Mutational analysis of an antibody Fv designed against BarA

The target was the hybrid sensory histidine kinase BarA from Methanothrix.

Target sequence: MPTRSKLNILLAEDNPVNQMTALIILKKLGYRADTANNGHEVLLALEDHPYDLVLMDIQMPEMDGIEATKIIRKRWPQGPKIIVVTAFDPEICRDLCYEVGADDFLNKPVKPEELDAAIERSMGEVFKAVS

Starting Fv, with its heavy chain (HC) and light chain (LC) each numbered sequentially: VH: QITLKESGPTLVKPTQTLTLTCTVSGFSLTRYLVHWIRQPPGKALEWLGVISHSGKTFYNAAFMSRLTITKDNSKNQVVLTMNNMDPVDTATYYCARRSYSSISLGYWGQGTLVTVSS VL: DIQMTQSPSSLSASVGDRVTITCKASQDITFFLAWYQQKPGKAPKLLIYDRNKLQTGVPDRFSGSGYGTDFTFTISSLQPEDIATYFCQQMNGNRWTFGQGTKLEIK

This is the structural model for those sequences.
Amino acid sequence: MPTRSKLNILLAEDNPVNQMTALIILKKLGYRADTANNGHEVLLALEDHPYDLVLMDIQMPEMDGIEATKIIRKRWPQGPKIIVVTAFDPEICRDLCYEVGADDFLNKPVKPEELDAAIERSMGEVFKAVS
Amino acid sequence: QITLKESGPTLVKPTQTLTLTCTVSGFSLTRYLVHWIRQPPGKALEWLGVISHSGKTFYNAAFMSRLTITKDNSKNQVVLTMNNMDPVDTATYYCARRSYSSISLGYWGQGTLVTVSS
Amino acid sequence: DIQMTQSPSSLSASVGDRVTITCKASQDITFFLAWYQQKPGKAPKLLIYDRNKLQTGVPDRFSGSGYGTDFTFTISSLQPEDIATYFCQQMNGNRWTFGQGTKLEIK
């Protein structure tokens, strides 16, 4: 649990109910996250603070998660891991997400076990070093 | 170069089964989805369905009962099968693939006109 | 399924005119909307993706805007080669839908 609470996670989600639900799930799994409501806020947060992981919803107003992911990869090539979270079926959009620079993909509604597994896959080197 | 090309019969009798093949080049069917779209003469485009990189399919509900999409990754072929053809199914049939960094369809075949008549 | 309603169904304009075509979705599709140009006897050509992004090789006189249910396609200065039918398409989810098309002619 101490290693999980030390991860700097940014949750990008514009829907307040989905945001709260995701924060509750993260807390139960031992994580903490800052929030952003669109892709522009994600970019501002990354300018101010390094993050280990971004949980990126694609469907956000102003700047969507696909555009934000592309910009992050151009500006910070060694930047955070990015897990895309979307209502699209993985068969439709997974390869697109990887093509634009995502590290992993989750389908909504997000289940706690699936979120935990995706975070562990993305952060596996950190977890191995501590244990 | 990314290409898609539709092939198959241009004339089908009512009640027969249509089989069309989309032959692709310049990309792998293990990485990209292929969509089928049709257009009756002078009318709007109709999305028929899609087959994913893993072979999972999604169909337009109006055609679901008589439509099958399959593929052979090693032959670079995607096959549309439509049962019980009717004259209203006369259309140009297209296969298509998404663009780079978008789910929008940036690559289209030339299309093949299929006429359904006695 | 999500219905896409285009307006107008046809229009006539002069070279140099600003042309506007709209699409309305029957439910929220966020930004998953594309615009296609189709010339007689040809396959559709993608012009605008993700409601407002220009496909590679497409002239910048073409543009798009919108979010949610109401979307707009604009040609800032109509050229003779822009004679075509224009379609919008939603790609929100697993089942996709085209608008009925807008036929554009030169006066």

All structures and binding outcomes described here were computed, and none was tested by experiment.

In round 1, the HC S101I variant was predicted to bind far less tightly than the starting design, which served as the reference until a variant surpassed it. The serine, in CDR-H3, had made a backbone hydrogen bond to target E99. With isoleucine the complex could not be modelled reliably, so poor tolerance of a bulky, branched side chain could only be inferred. Serine was retained.

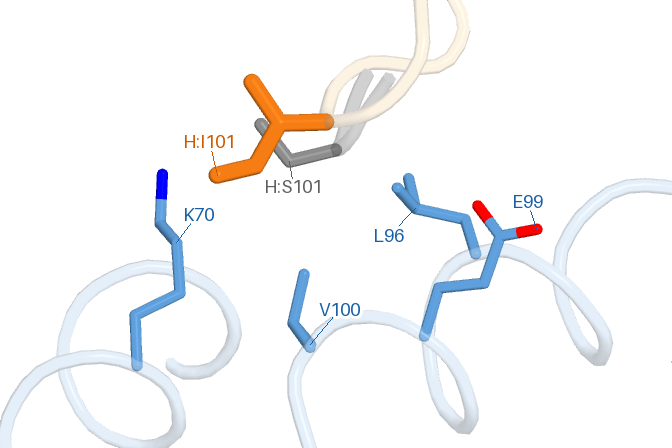
HC S101I beside target K70, L96, E99 and V100, with the old side chain in gray, the new one in orange and target residues in blue. These views use one predicted model apiece and draw its polar contacts as dashes; the discussion ignores those that don't recur across predictions.

Round 2 evaluated HC T30S, which was expected to bind about as strongly as the reference. The CDR-H1 threonine had only grazed target D95, and the serine made no lasting contact. The lost methyl group evidently mattered little at this peripheral site, and the reference was unchanged.

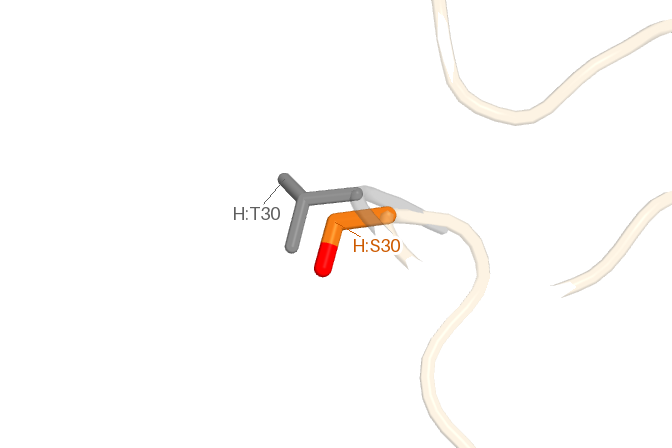
HC T30S, with no target residue near enough to be drawn.

For HC L33W + HC K56D in round 3, predicted affinity fell sharply. HC L33 in CDR-H1 had rested against target I92, and HC K56 in CDR-H2 against target E91, but the variant yielded no dependable binding geometry. Tryptophan may have been too large, or aspartate may have been repelled by the target glutamate. The effects could not be separated, and both mutations were dropped.

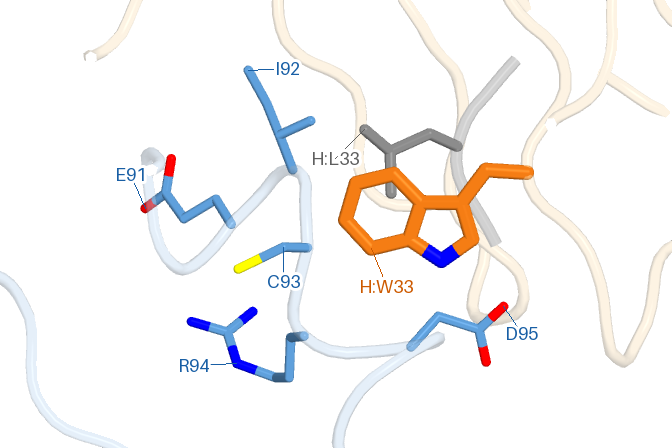
HC L33W beside target residues E91 to D95.

In round 4, the modelled effect of HC I103L on binding was strongly favorable. The CDR-H3 isoleucine had packed only against target F88, whereas leucine also reached target I92 and L96. As the side chains are isomers, the gain probably came from shape, with branching farther from the backbone better suited to this hydrophobic patch. HC H53 also acquired hydrogen bonds to target R94 and D95. This variant became the reference.

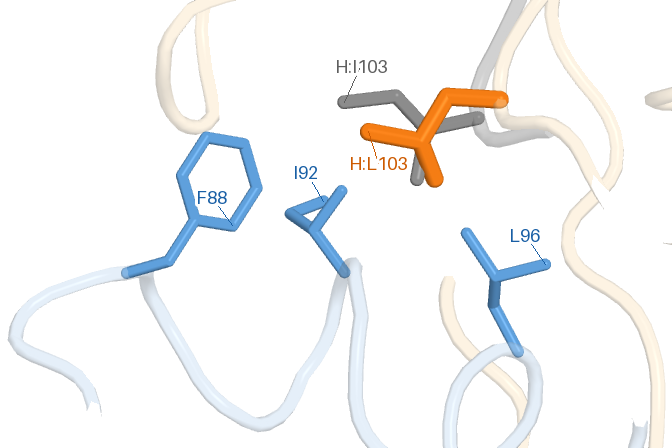
HC I103L beside target F88, I92 and L96.

Round 5 introduced HC F58L, whose expected effect on affinity was severely detrimental. The CDR-H2 phenylalanine had lain across target E91 and I92, and leucine reached only the latter. LC W96 came into contact with target I92, but LC T30 and LC F31 lost their hold on target Q59, and LC N94 lost its hydrogen bond to target D89. Such widespread changes suggested that the ring helped to seat the whole Fv. Phenylalanine was kept.

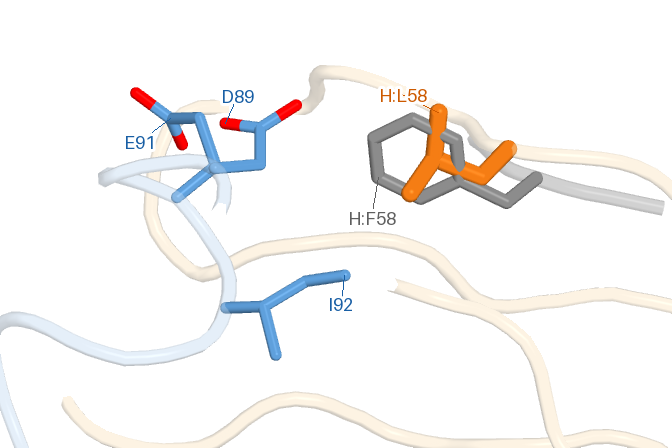
HC F58L beside target D89, E91 and I92.

In round 6, the HC S101Y + LC G93M variant was predicted to bind less tightly than the reference. Tyrosine preserved the serine's contact with target K70 and its backbone hydrogen bond to target E99, and added packing against target E99 and V100. In CDR-L3, glycine had skimmed target F88 and I92, while methionine skimmed only F88. Around target D89, HC K56 gained a salt bridge, HC F58 gained packing, and the hydrogen bond from LC N94 moved to the backbone. These mostly added contacts did not explain the decline, and neither mutation was adopted.

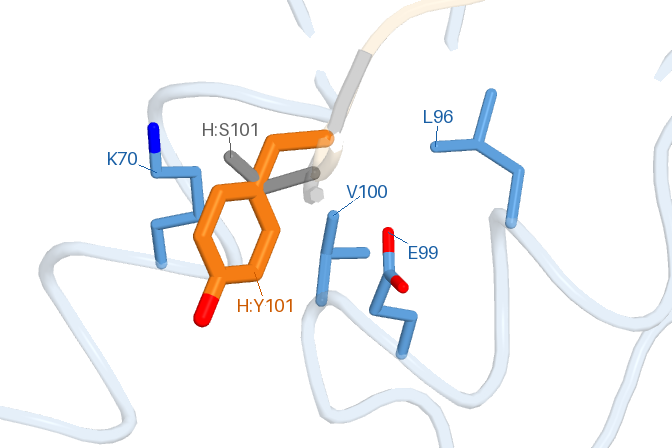
HC S101Y beside target K70, L96, E99 and V100.

Round 7 evaluated LC F31N, which was computed to bind more weakly than the reference. The CDR-L1 phenylalanine had covered target I58, Q59 and D64, whereas asparagine engaged only D64, through packing and a hydrogen bond. LC F32 picked up target I58, but the salt bridge from LC K53 to target D64 disappeared, as did hydrogen bonds from LC T30 to target Q59 and from HC H53 to target R94. A small polar group apparently could not replace the broad face of the ring, and the reference stood.

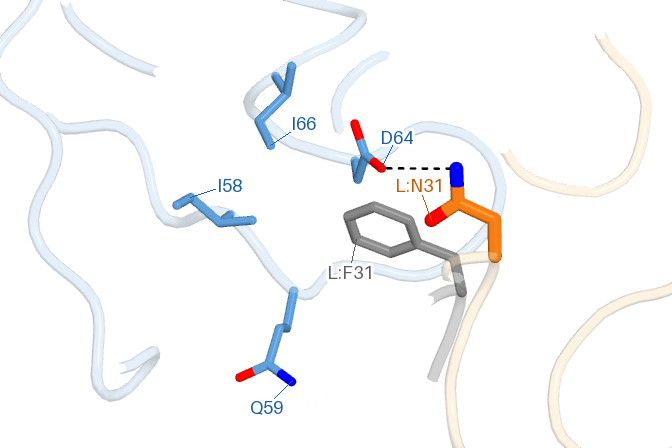
LC F31N beside target I58, Q59, D64 and I66.

For LC F32L in round 8, predicted affinity rose. This CDR-L1 phenylalanine had contacted target Q59 and F88, and leucine retained only F88. LC R51 gained a hydrogen bond to the backbone of target E62, while HC H53 lost its bond to target R94. The smaller hydrophobic side chain may have let the light chain settle more favorably, although the contacts gave no clear reason. The mutation joined HC I103L in the reference.

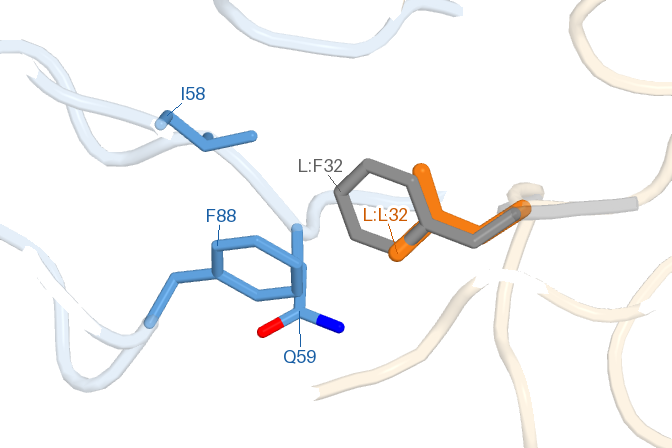
LC F32L beside target I58, Q59 and F88.

In round 9, the modelled effect of HC S101D + LC T30G was strongly detrimental. The serine had hydrogen bonded to target K70 and made a backbone bond to target E99. Aspartate formed a salt bridge and a backbone bond with K70 but lost the bond to E99, although HC Y100 gained one to that residue's backbone. In CDR-L1, glycine gave up the threonine's packing and hydrogen bond with target Q59, and LC N92 also lost its bond there. Either the release of Q59 or a negative charge near E99 could have been responsible, and both mutations were discarded.

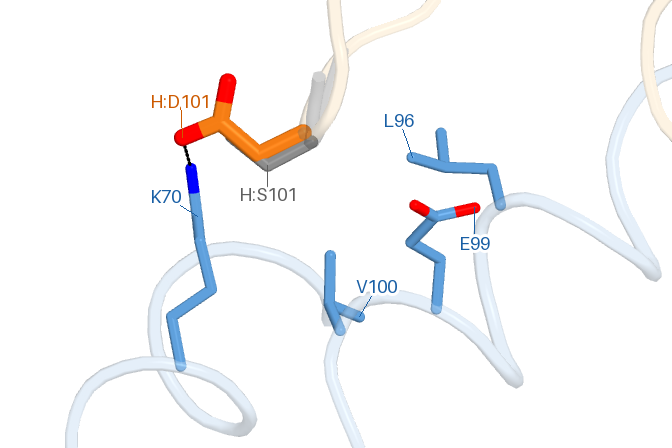
HC S101D beside target K70, L96, E99 and V100.

Round 10 introduced LC N92I + LC G93V in CDR-L3, at a large expected cost in affinity. The asparagine had hydrogen bonded to target Q59, whereas isoleucine, lacking a polar side chain, merely brushed target Q59 and F88. Valine kept the glycine's faint contact with target F88 but not that with target I92. Hydrogen bonds from HC H53, LC T30 and LC R51 were also lost, and new contacts with target D89 and I92 evidently did not compensate. Loss of the polar partners of Q59 was again a plausible contributor, and the reference was kept.

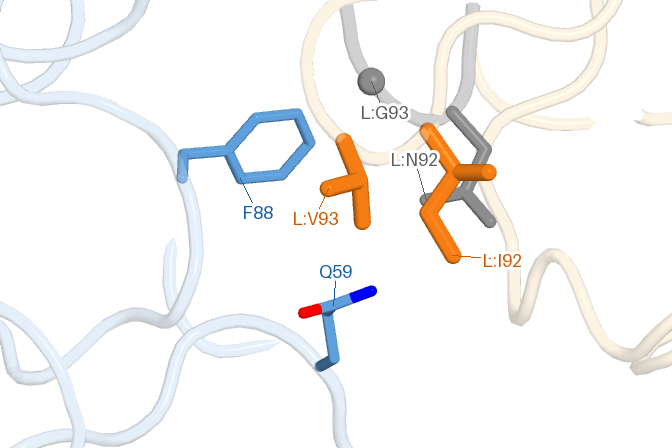
LC N92I + LC G93V beside target Q59 and F88.

In round 11, the HC R98K + HC L103F variant was predicted to bind less tightly than the reference. Within CDR-H3, lysine preserved the arginine's packing against target L96 and salt bridge to target E99, and phenylalanine added target C93 to the leucine's contacts. HC H53 traded its hydrogen bond to target D95 for packing against target R94, while target D89 lost its bond to LC N94 and met HC K56 and HC F58. The larger ring may have shifted the interface, but the lysine could not be excluded as the cause. Neither was carried forward.

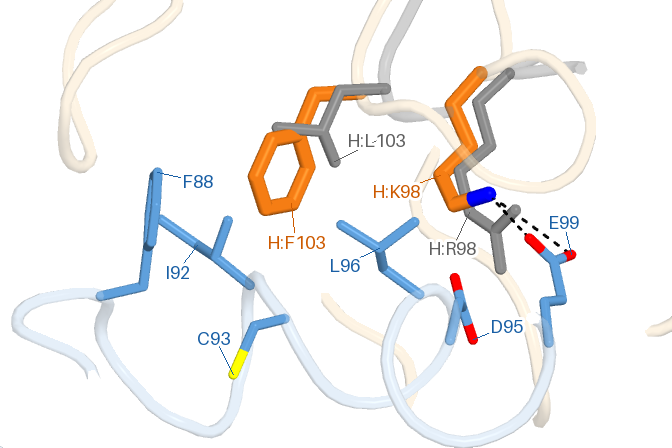
HC R98K + HC L103F beside target F88, I92, C93, L96 and E99.

Round 12 evaluated HC S52R, which was expected to bind far more weakly than the reference. The CDR-H2 serine had sat against target E91 and hydrogen bonded to it, and no trustworthy model of the arginine complex emerged. Despite its complementary charge, arginine was probably too long for such close quarters, and it was rejected.

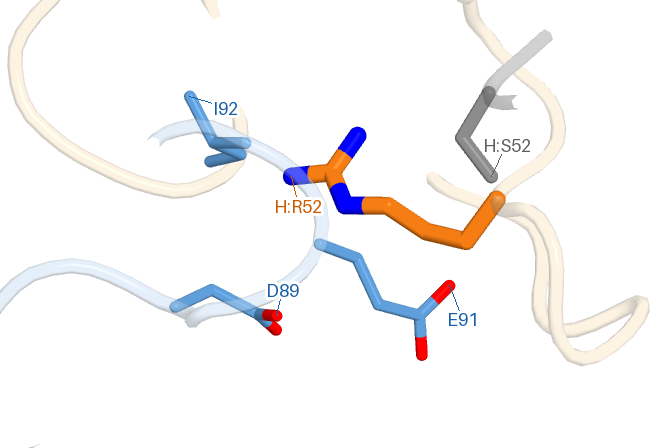
HC S52R beside target D89, E91 and I92.

For HC S52V + HC S101G in round 13, predicted affinity rose. Valine stayed against target E91 without the serine's hydrogen bond, and HC K56 and HC F58 ceased to touch that glutamate. Glycine gave up the serine's side-chain contacts with target K70 but made backbone hydrogen bonds to both target K70 and E99. Its flexibility may have helped CDR-H3 fit between them, although neither mutation was tested alone. Both entered the reference.

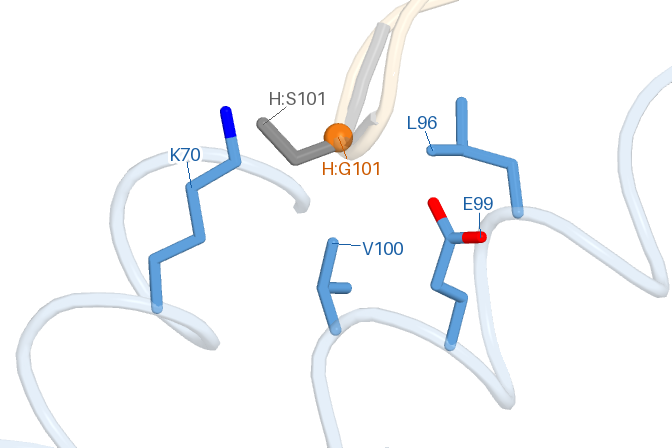
HC S101G beside target K70, L96, E99 and V100.

In round 14, the modelled effect of HC G101R + LC F31L was strongly detrimental. Arginine kept the glycine's backbone hydrogen bonds and added packing against target K70, E99 and V100, but brought bulk and positive charge next to the lysine. Leucine retained the phenylalanine's contact with target D64 and lost target I58 and Q59. HC L103 and LC N94 also parted from target I92, and LC K53 lost a salt bridge to target E67. Earlier rounds made either mutation a plausible cause, and both were dropped.

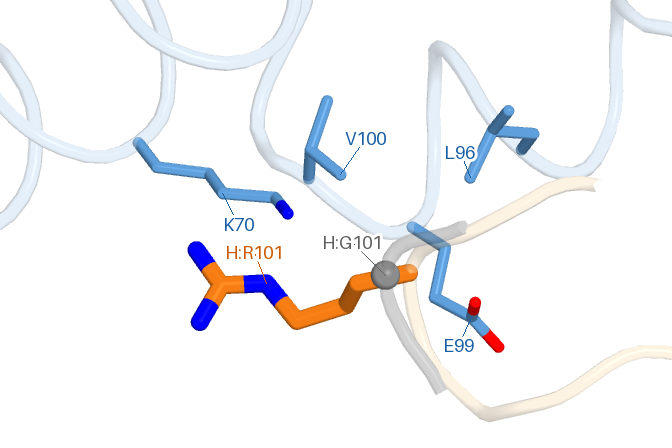
HC G101R beside target K70, L96, E99 and V100.

The best design was therefore that of round 13, carrying HC S52V + HC S101G + HC I103L + LC F32L. It was predicted to bind far better than the starting design, and its interface was modelled with confidence.

Final sequence: VH: QITLKESGPTLVKPTQTLTLTCTVSGFSLTRYLVHWIRQPPGKALEWLGVIVHSGKTFYNAAFMSRLTITKDNSKNQVVLTMNNMDPVDTATYYCARRSYGSLSLGYWGQGTLVTVSS VL: DIQMTQSPSSLSASVGDRVTITCKASQDITFLLAWYQQKPGKAPKLLIYDRNKLQTGVPDRFSGSGYGTDFTFTISSLQPEDIATYFCQQMNGNRWTFGQGTKLEIK

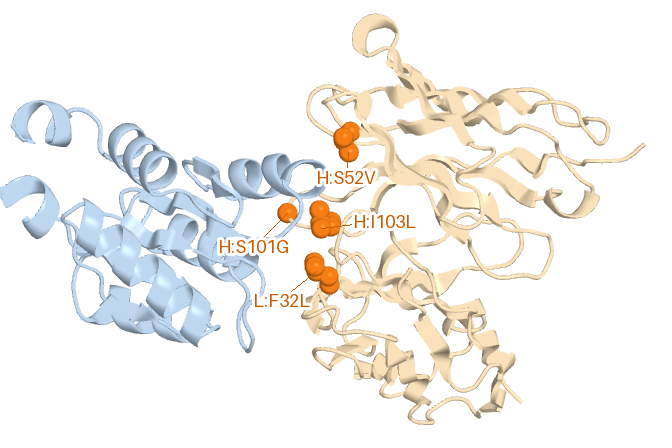
The final complex, with the target in pale blue, the Fv in pale orange and side chains that differ from the start as orange spheres.

Overall, the predictions favored a binder that covered the hydrophobic patch of target F88, I92 and L96 with well-fitted nonpolar side chains. Single mutations supported leucine at HC 103 and LC 32 and phenylalanine at HC 58, alongside the retained HC L33. They also supported phenylalanine at LC 31, spanning target I58, Q59 and D64. Around these contacts, the favored design supplied polar partners: HC R98, Y32 and Y100 for target E99, HC H53 for target D95, HC S54 for target E91, LC N94 for target D89, LC K53 for target D64 and E67, and LC T30 and N92 for target Q59.

The predictions also favored compact residues at HC 52 and HC 101, with valine and glycine the best pairing tried. They disfavored arginine at HC 52, isoleucine at HC 101 and loss of the ring at HC 58 or LC 31. On the weaker evidence of paired mutations, they argued against other large or charged residues at HC 101, added bulk at HC 33 or LC 93, an acid at HC 56, and removal of the hydrogen bonds to target Q59. Extra contacts at a mutated site often accompanied weaker predicted binding, so each mutation had to be judged across the whole interface.